# Mutating a helical minibinder against a rubrerythrin domain

The target, a bacterial rubrerythrin diiron-binding domain-containing protein: MILTEKETTAIKDLQTQEQSCIEKYNRYGKEAKDTVLKELFQNLEKEEKEHYQSLGKVLSGNVPTCNCNDRDGKNYSPQATYSALTDNEDKKNDCFLATDCIGTEKMVSSEYNSNVFKFSEPSLRKLLADIQIEEQNHAEMLYKYKTVNGMA

The starting design, a 92-residue minibinder: GAEERIERLGRRHERLYEKAARLQGDVAASIAALARELRDYYDELRETYDALRPSLSKPSTRRHLELLVTSAEITFKPMIAILERRVREARQ

Modelled complex:
């Protein structure tokens, strides 16, 4: 498949945003204090790397399938490390990291939505829509992490 | 310092938002959406900084602030560059 110049630029822009997600989750995986949150960030970094690679395949002329599971966010059930009564620096650190990542997921999700109609190929629109659903799952997982840990 | 870094991000974004607001058509809608998302992110960054500022004497607060600013730079710089390119191309 051959992309137009406009389509190529849109895919590269999305790749740039995925690279920013990879870097943030990598850094935050190192800065998180709670092992549960570290594992979440490591998994999310891996997922963003897969998104980056899928977009790279599109640039090479191949549209991969996204193995999206719409229930990944619903099925996420983290163990609580902190309670609502916990008031320490580790909890504050981890609350900040999770909150910031929810904001990032919202921004990236909005960019996928804004770009989907730039593409004429239905399989490519489906790929972008499926990745966008995965970003929604990521935000839900982070929100659930905050909720079970009493991080309003 | 961290305040100067935050203010620099805000000034660069504000200038681009103003340019984006003067554009018209379908291209302008896409540019405006990204600009609005960056504005919302900047506003949350400012609110968080203001909340941390009274406790800046604590080393842990200064560490959290550095994480905040570094994360904002990771998020903002490539997206601002994308927005700048889109605005430049739309004005041609």
């Amino acid at each position: 498949m051959i992309l137009t110049e406009k389509e190529t630029t849109a895919i590269k822009d999305l790749q740039t945003q995925e690279q920013s997600c990879i870097e943030k989750y990598n850094r935050y995986g190192k800065e998180a204090k709670d092992t549960v949150l570290k594992e979440l960030f490591q998994n999310l970094e891996k997922e963003e790397k897969e998104h980056y690679q899928s977009l790279g395949k599109v640039l090479s002329g191949n549209v991969p399938t996204c193995n999206c599971n719409d229930r990944d966010g619903k099925n996420y059930s983290p163990q609580a490390t902190y309670s609502a009564l916990t008031d320490n620096e580790d909890k504050k650190n981890d609350c900040f990291l999770a909150t910031d990542c929810i904001g990032t997921e919202k921004m990236v999700s909005s960019e996928y939505n804004s770009n989907v109609f730039k593409f004429s190929e239905p399989s490519l629109r489906k790929l972008l829509a499926d990745i966008q659903i995965e970003e929604q799952n990521h935000a839900e997982m982070l929100y659930k992490y905050k909720t079970v840990n009493g991080m309003a | 310092g961290a305040e100067e870094r935050i203010e620099r991000l805000g000034r660069r974004h504000e200038r681009l938002y103003e340019k984006a607001a003067r554009l018209q058509g379908d291209v302008a809608a896409s540019i405006a959406a990204l600009a609005r998302e960056l504005r919302d992110y900047y506003d949350e960054l400012r609110e968080t900084y203001d909340a941390l500022r009274p406790s800046l004497s604590k080393p842990s607060t200064r560490r959290h602030l550095e994480l905040l600013v570094t994360s904002a730079e990771i998020t903002f710089k490539p997206m601002i560059a994308i927005l700048e390119r889109r605005v430049r191309e739309a004005r041609q």

The site was a helical surface of the target, running from Asp13, Thr16 and Ser20 past Arg27 and Glu31, with Phe96 and Asp100 alongside. The binder initially met it with helix 3, through residues from Ser60 to Arg86. All structures and binding effects described here were computed, and none was measured. Each mutant was built on and compared with the best design so far, called the template.

## 1. Arg85Tyr

Binder Arg85, late in helix 3, formed a salt bridge with target Asp13. Replacing it with tyrosine was predicted to weaken binding greatly. The mutant had no reliable docked position, so its contacts could not be read, but losing the positive charge opposite Asp13 was a plausible cause.

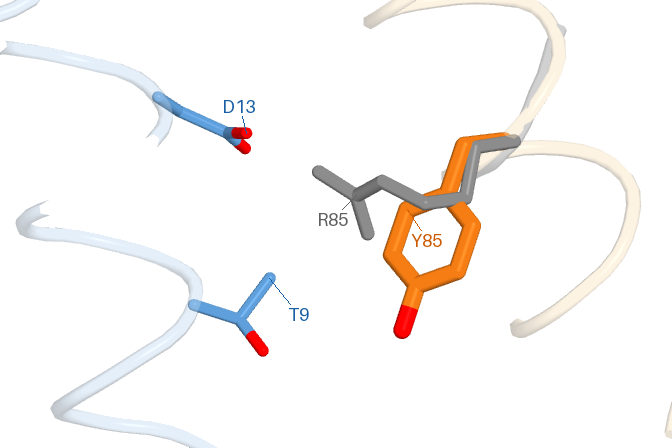
Arg85Tyr laid onto the template's pose near target Thr9 and Asp13, with the old side chain gray, the new one orange and target residues blue. Throughout, dashed lines are the polar contacts of just the one model drawn; the discussion ignores those that don't recur across predictions.

## 2. Arg85Asn

The same arginine, paired with target Asp13, became a small polar asparagine. Computed binding went down sharply, and the placement was again uncertain. Neither an aromatic ring nor a short amide could stand in, suggesting that this position needed charge, reach or both.

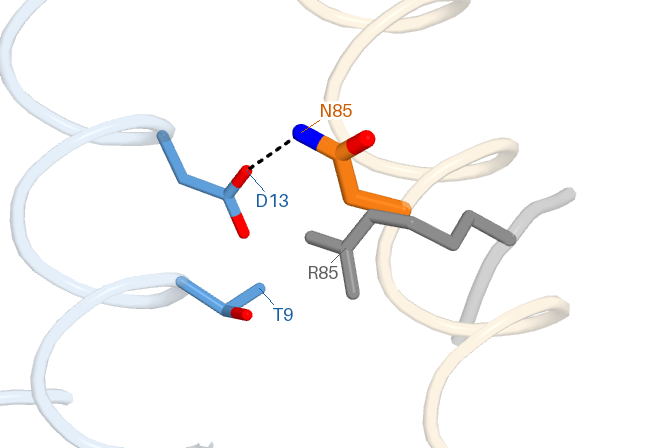
Arg85Asn with target Thr9 and Asp13.

## 3. Arg86Lys

The neighboring binder Arg86 also bridged to target Asp13, while lying near the like-charged Lys118. With lysine here, predicted affinity fell, and no pose could be trusted. Since lysine keeps the charge, arginine's longer reach or broader hydrogen-bonding group may have mattered.

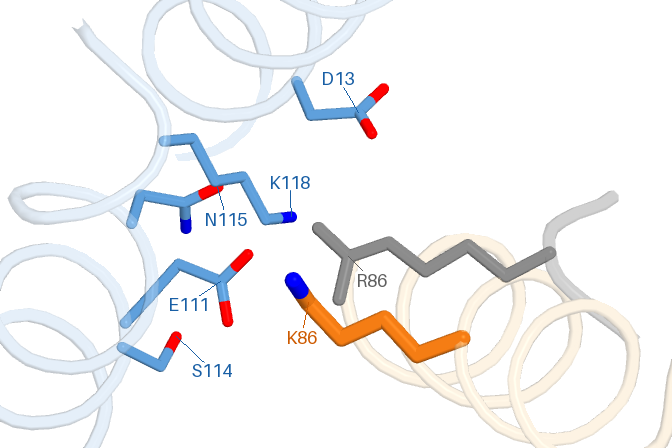
Arg86Lys with target Asp13, Glu111, Asn115 and Lys118.

## 4. Ile82Tyr

Binder Ile82 rested against target Asp13 and Thr16. Changing it to tyrosine left computed binding about level. The ring lay against Asp13 and Glu111, and the side chain hydrogen-bonded to Asn115. Binder Leu34, Thr48 and Thr75 also found contacts, but Arg86 lost its bridge to Asp13, so gains and losses may have canceled.

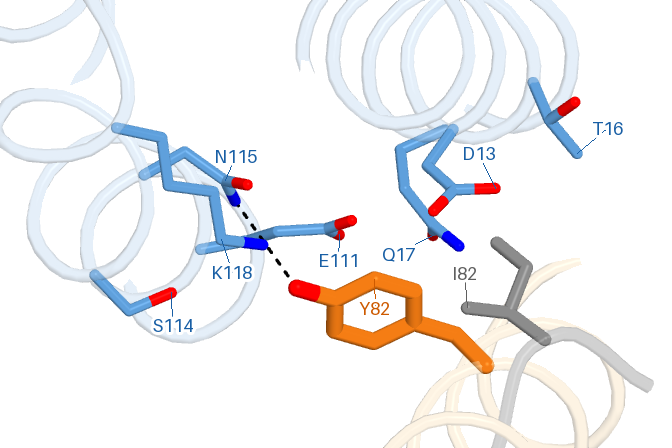
Ile82Tyr with target Asp13, Thr16, Glu111 and Asn115.

## 5. Ile74Thr

Midway along helix 3, binder Ile74 only grazed target Ser20, Glu23 and Arg27. The threonine mutant was expected to bind about as well as the template. Only a light touch on Ser20 remained, so the isoleucine probably contributed little in this pose.

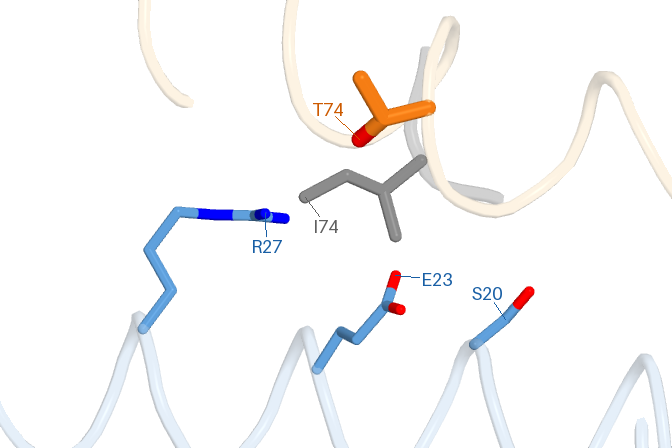
Ile74Thr with target Ser20, Glu23 and Arg27.

## 6. Met79Tyr

Binder Met79, also on helix 3, made marginal contact with target Gln17. Tyrosine in its place left predicted affinity essentially unchanged. It hydrogen-bonded to Gln17 and reached Met107 and Glu111, while binder Ile82 came away from Thr16. The ring apparently fitted at some cost to nearby packing.

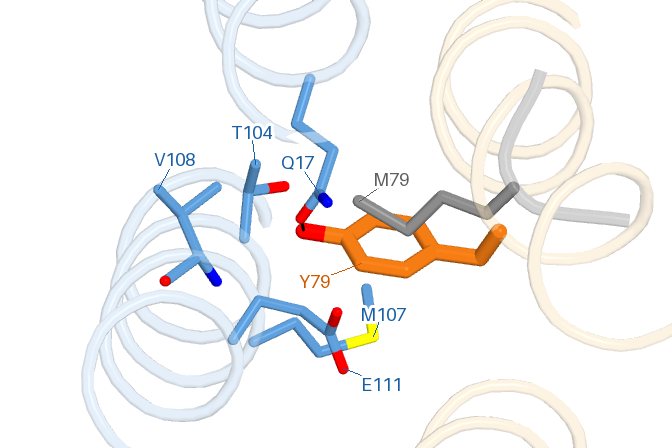
Met79Tyr with target Gln17, Met107 and Glu111.

## 7. Leu67Arg

Binder Leu67 lay against the ring of target Phe96. Arginine here made no real difference to computed binding. It hydrogen-bonded to Asn93 but sat near the positive Lys33. Binder Arg63 meanwhile lost both its salt bridge to Glu31 and its own unfavorable approach to Lys33, so the exchange looked roughly even.

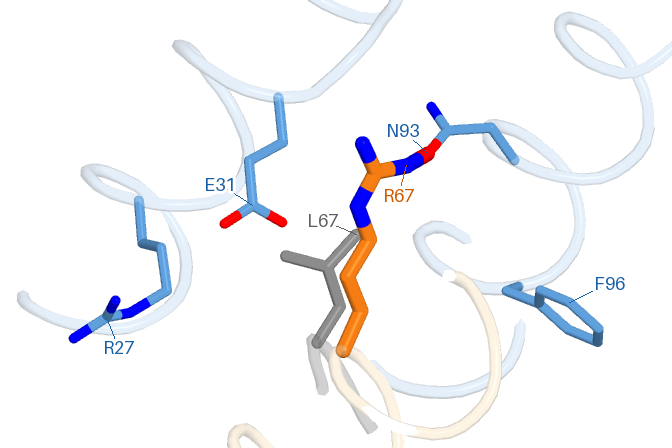
Leu67Arg with target Arg27, Glu31, Asn93 and Phe96.

## 8. Ser71Trp

Binder Ser71, in the middle of the helix 3 contact face, hydrogen-bonded to target Asp100. The tryptophan mutant was expected to be a weaker binder. It could not be placed with confidence; the large indole was probably too bulky to sit between the helices.

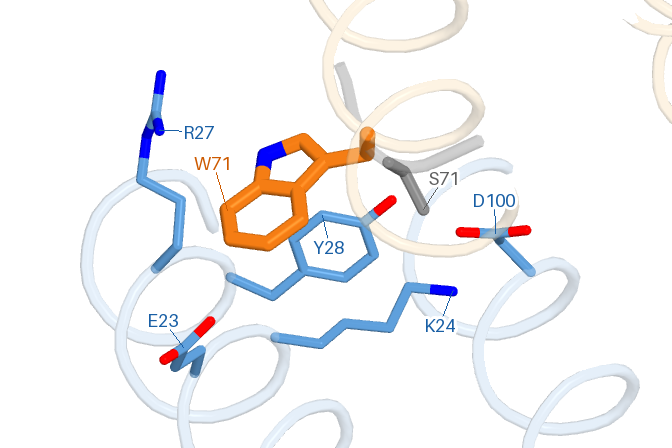
Ser71Trp with target Lys24, Arg27, Tyr28 and Asp100.

## 9. Ser71Val

The same serine, with its hydrogen bond to target Asp100, was changed to valine. Predicted affinity rose substantially, and this mutant became the template. Val71 nestled against Lys24, Arg27 and Tyr28. Elsewhere, binder Glu37 met target Met107, and binder Thr48 and Leu52 met Phe96. A compact nonpolar group likely suited the tyrosine ring and the hydrocarbon stems of the basic residues in this pose, though the distant contacts may have shared in the gain.

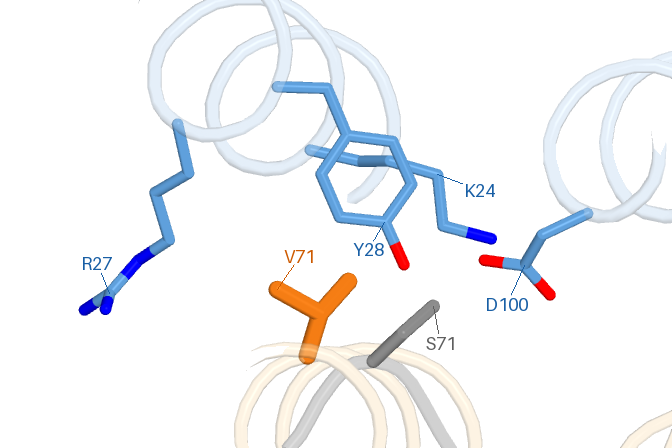
Ser71Val with target Lys24, Arg27, Tyr28 and Asp100.

## 10. Pro78Ser

In the Val71 template, binder Pro78 brushed target Thr16 and Ser20. Serine here was predicted to weaken binding severely. It touched those residues and Gln17 only lightly, but the whole binder shifted. Its Leu34 left target Glu111 and its Glu37 left Met107 and Ser110, while His64 and Leu68 moved onto Phe96. Local contacts hardly explained the loss; proline may have shaped helix 3 in a way the fit required.

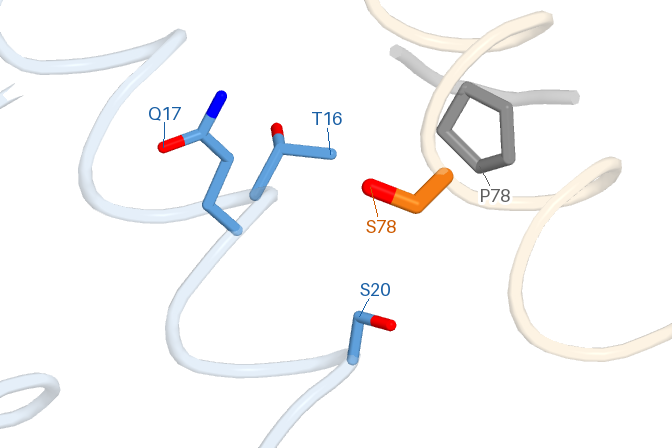
Pro78Ser with target Thr16, Gln17 and Ser20.

## 11. Met79Tyr with Val71 present

Binder Met79, now packed against target Gln17, was again replaced by tyrosine. Computed binding dropped steeply. Tyr79 lay on Met107 without a hydrogen bond to Gln17, and the binder moved, giving up those same Leu34 and Glu37 contacts as Leu67, Leu68 and Val71 settled on target Phe96. The mutation had been neutral in the starting design, so room for the ring seemed to depend on the pose.

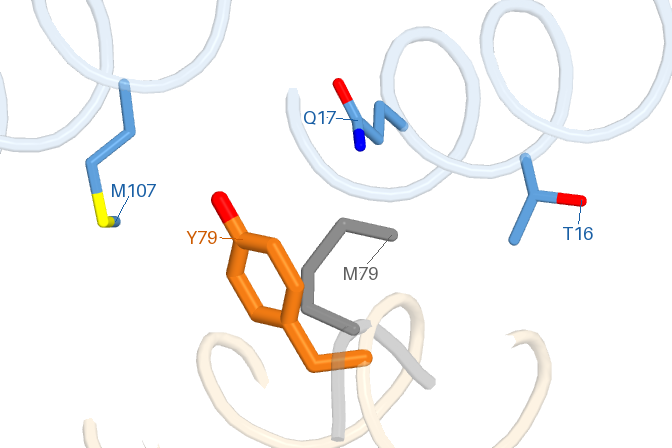
Met79Tyr with target Thr16, Gln17 and Met107.

## 12. Leu68Met

In this template, binder Leu68 leaned on target Tyr28. With methionine, predicted affinity stayed about the same. The new side chain lay against Phe96 and Asp100 instead, apparently trading one aromatic neighbor for another of similar value.

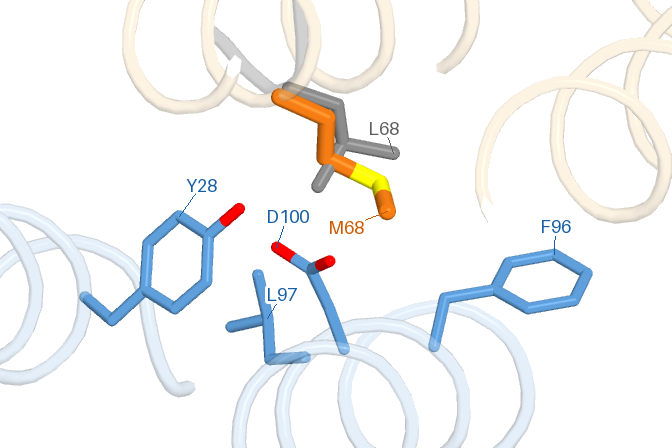
Leu68Met with target Tyr28, Phe96, Leu97 and Asp100.

## 13. Val71Gln

Binder Val71, tucked against target Lys24, Arg27 and Tyr28, was changed to glutamine. The mutant was expected to be a much weaker binder, and its docking was unreliable. Taken with tryptophan, this suggested a size limit, since the small but polar serine had given a well-defined complex.

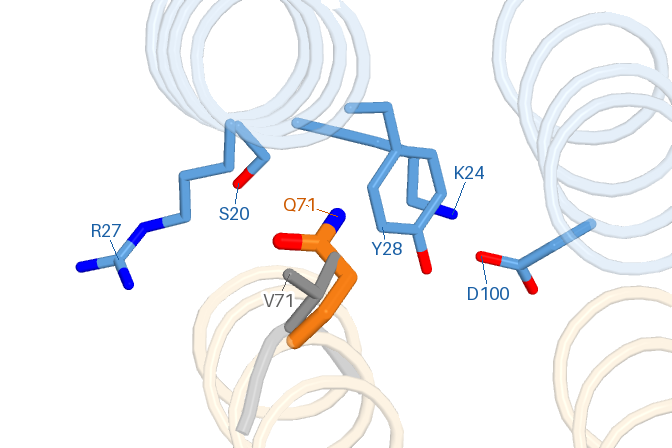
Val71Gln laid onto the template's pose, with target Lys24, Arg27, Tyr28 and Asp100.

## 14. Met79Gln

Binder Met79, resting on target Gln17, was next replaced by glutamine. This was predicted to strengthen binding, and Gln79 joined Val71 in the template. The amide hydrogen-bonded to Gln17 and Glu111, while the side chain packed against Met107. The binder shifted and lost its Leu34 and Glu37 contacts, but helix 1 now engaged: His13 hydrogen-bonded to target Asp100, and Tyr17 to Lys24 and Asp100. Glutamine probably suited this polar patch by combining methionine's slim shape with hydrogen bonding at the tip, which tyrosine offered only on a rigid ring.

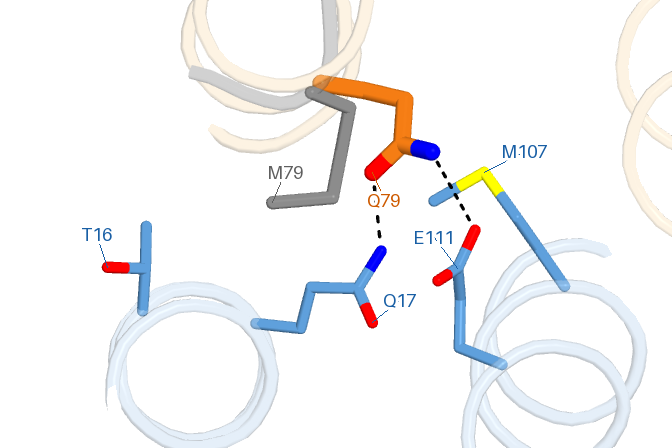
Met79Gln with target Gln17, Met107 and Glu111.

## 15. Thr70Met

Binder Thr70, on helix 3, barely reached target Arg27 and Tyr28. With methionine there, computed binding went down. Met70 packed against both residues and Glu31, but the pose changed, breaking the hydrogen bonds from binder His13 and Tyr17 and bringing binder Arg63 near target Lys33. Better local packing seemed to have cost the grip of helix 1.

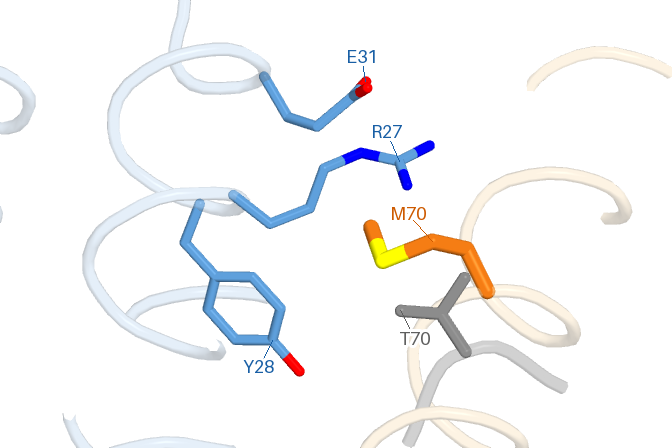
Thr70Met with target Arg27, Tyr28 and Glu31.

## 16. Gly10Ala and Val71Ser

Binder Gly10, in helix 1, had no persistent target contact, while Val71 by now sat against target Phe96 and Asp100. They were changed together to alanine and serine. Predicted affinity rose, and the double mutant became the template, keeping Gln79.

Ala10 also stayed clear of the target, whereas Ser71 hydrogen-bonded to Lys24 and Asp100. Binder Thr75 gained contact with target Met107, although binder His13 lost its bond to Asp100 and Glu14 came close to that like charge. Alanine may have steadied helix 1, and serine may have suited the new pose as valine had suited the earlier one. Neither mutation was tested alone on this template, so the credit could not be assigned.

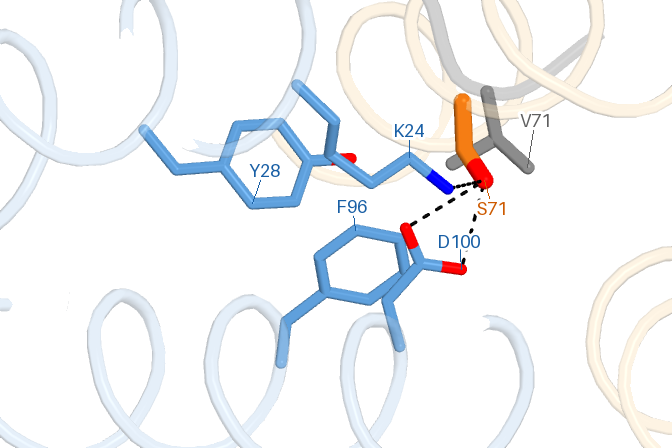
Val71Ser with target Lys24, Tyr28, Phe96 and Asp100.

## 17. Ser60Lys

Binder Ser60, early in helix 3, just touched target Glu89. Lysine left computed binding much as it was. It lay against Glu89 without forming a salt bridge and approached the positive Lys92, which may have offset any attraction.

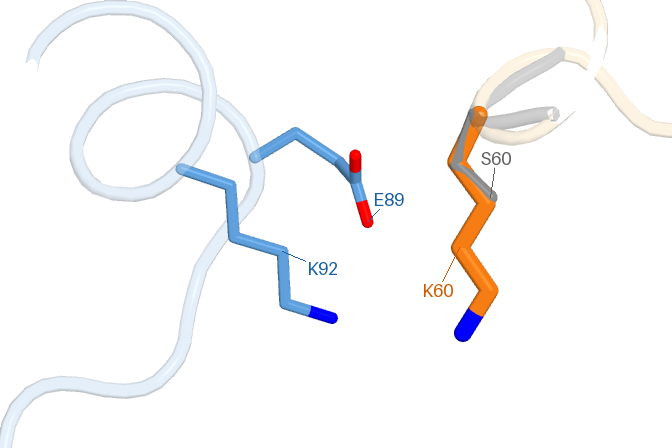
Ser60Lys with target Glu89 and Lys92.

## The best design

The best design was mutant 16: GAEERIERLARRHERLYEKAARLQGDVAASIAALARELRDYYDELRETYDALRPSLSKPSTRRHLELLVTSAEITFKPQIAILERRVREARQ

With serine restored at position 71, it differed from the start only by Gly10Ala and Met79Gln. It was nevertheless expected to be a far stronger binder, with a confidently modelled interface involving helices 1 and 3.

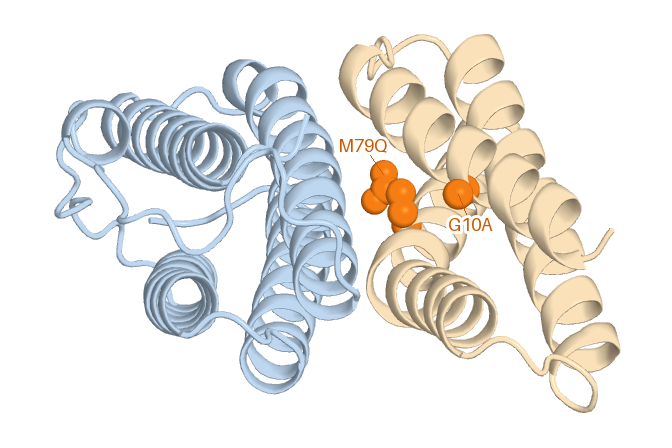
The final complex, with the target pale blue, the binder pale orange and side chains that differ from the start as orange spheres.

## What the target wants from a binder

The predictions favored arginines at binder positions 85 and 86, facing target Asp13, with Arg86 also reaching Glu111 in the final model. At 79 they favored a slender, neutral amide linking target Gln17 and Glu111 beside Met107. Position 71 needed a small side chain: valine in one pose or, alongside Ala10 and Gln79, serine bonded to target Lys24 and Asp100. Proline was preferred over serine at 78.

In the final model, binder Tyr17 hydrogen-bonded to target Lys24, Asp100 and Thr104, and binder Ala20 and Ala21 lay against Met107 and Lys106, respectively, though none of these was mutated. Binder His64, Leu67 and Leu68 covered target Phe96, and binder Arg63 paired with Glu31. The single substitutions tried at 60, 67, 68, 74 and 82 were tolerated without predicted gain.

The predictions argued against replacing either Arg85 or Arg86, against long or bulky side chains at 71, against methionine at 70 and, once Val71 was present, against tyrosine at 79. Added contacts at one position were a poor guide to computed binding, because a mutation could move the whole binder and undo contacts far away.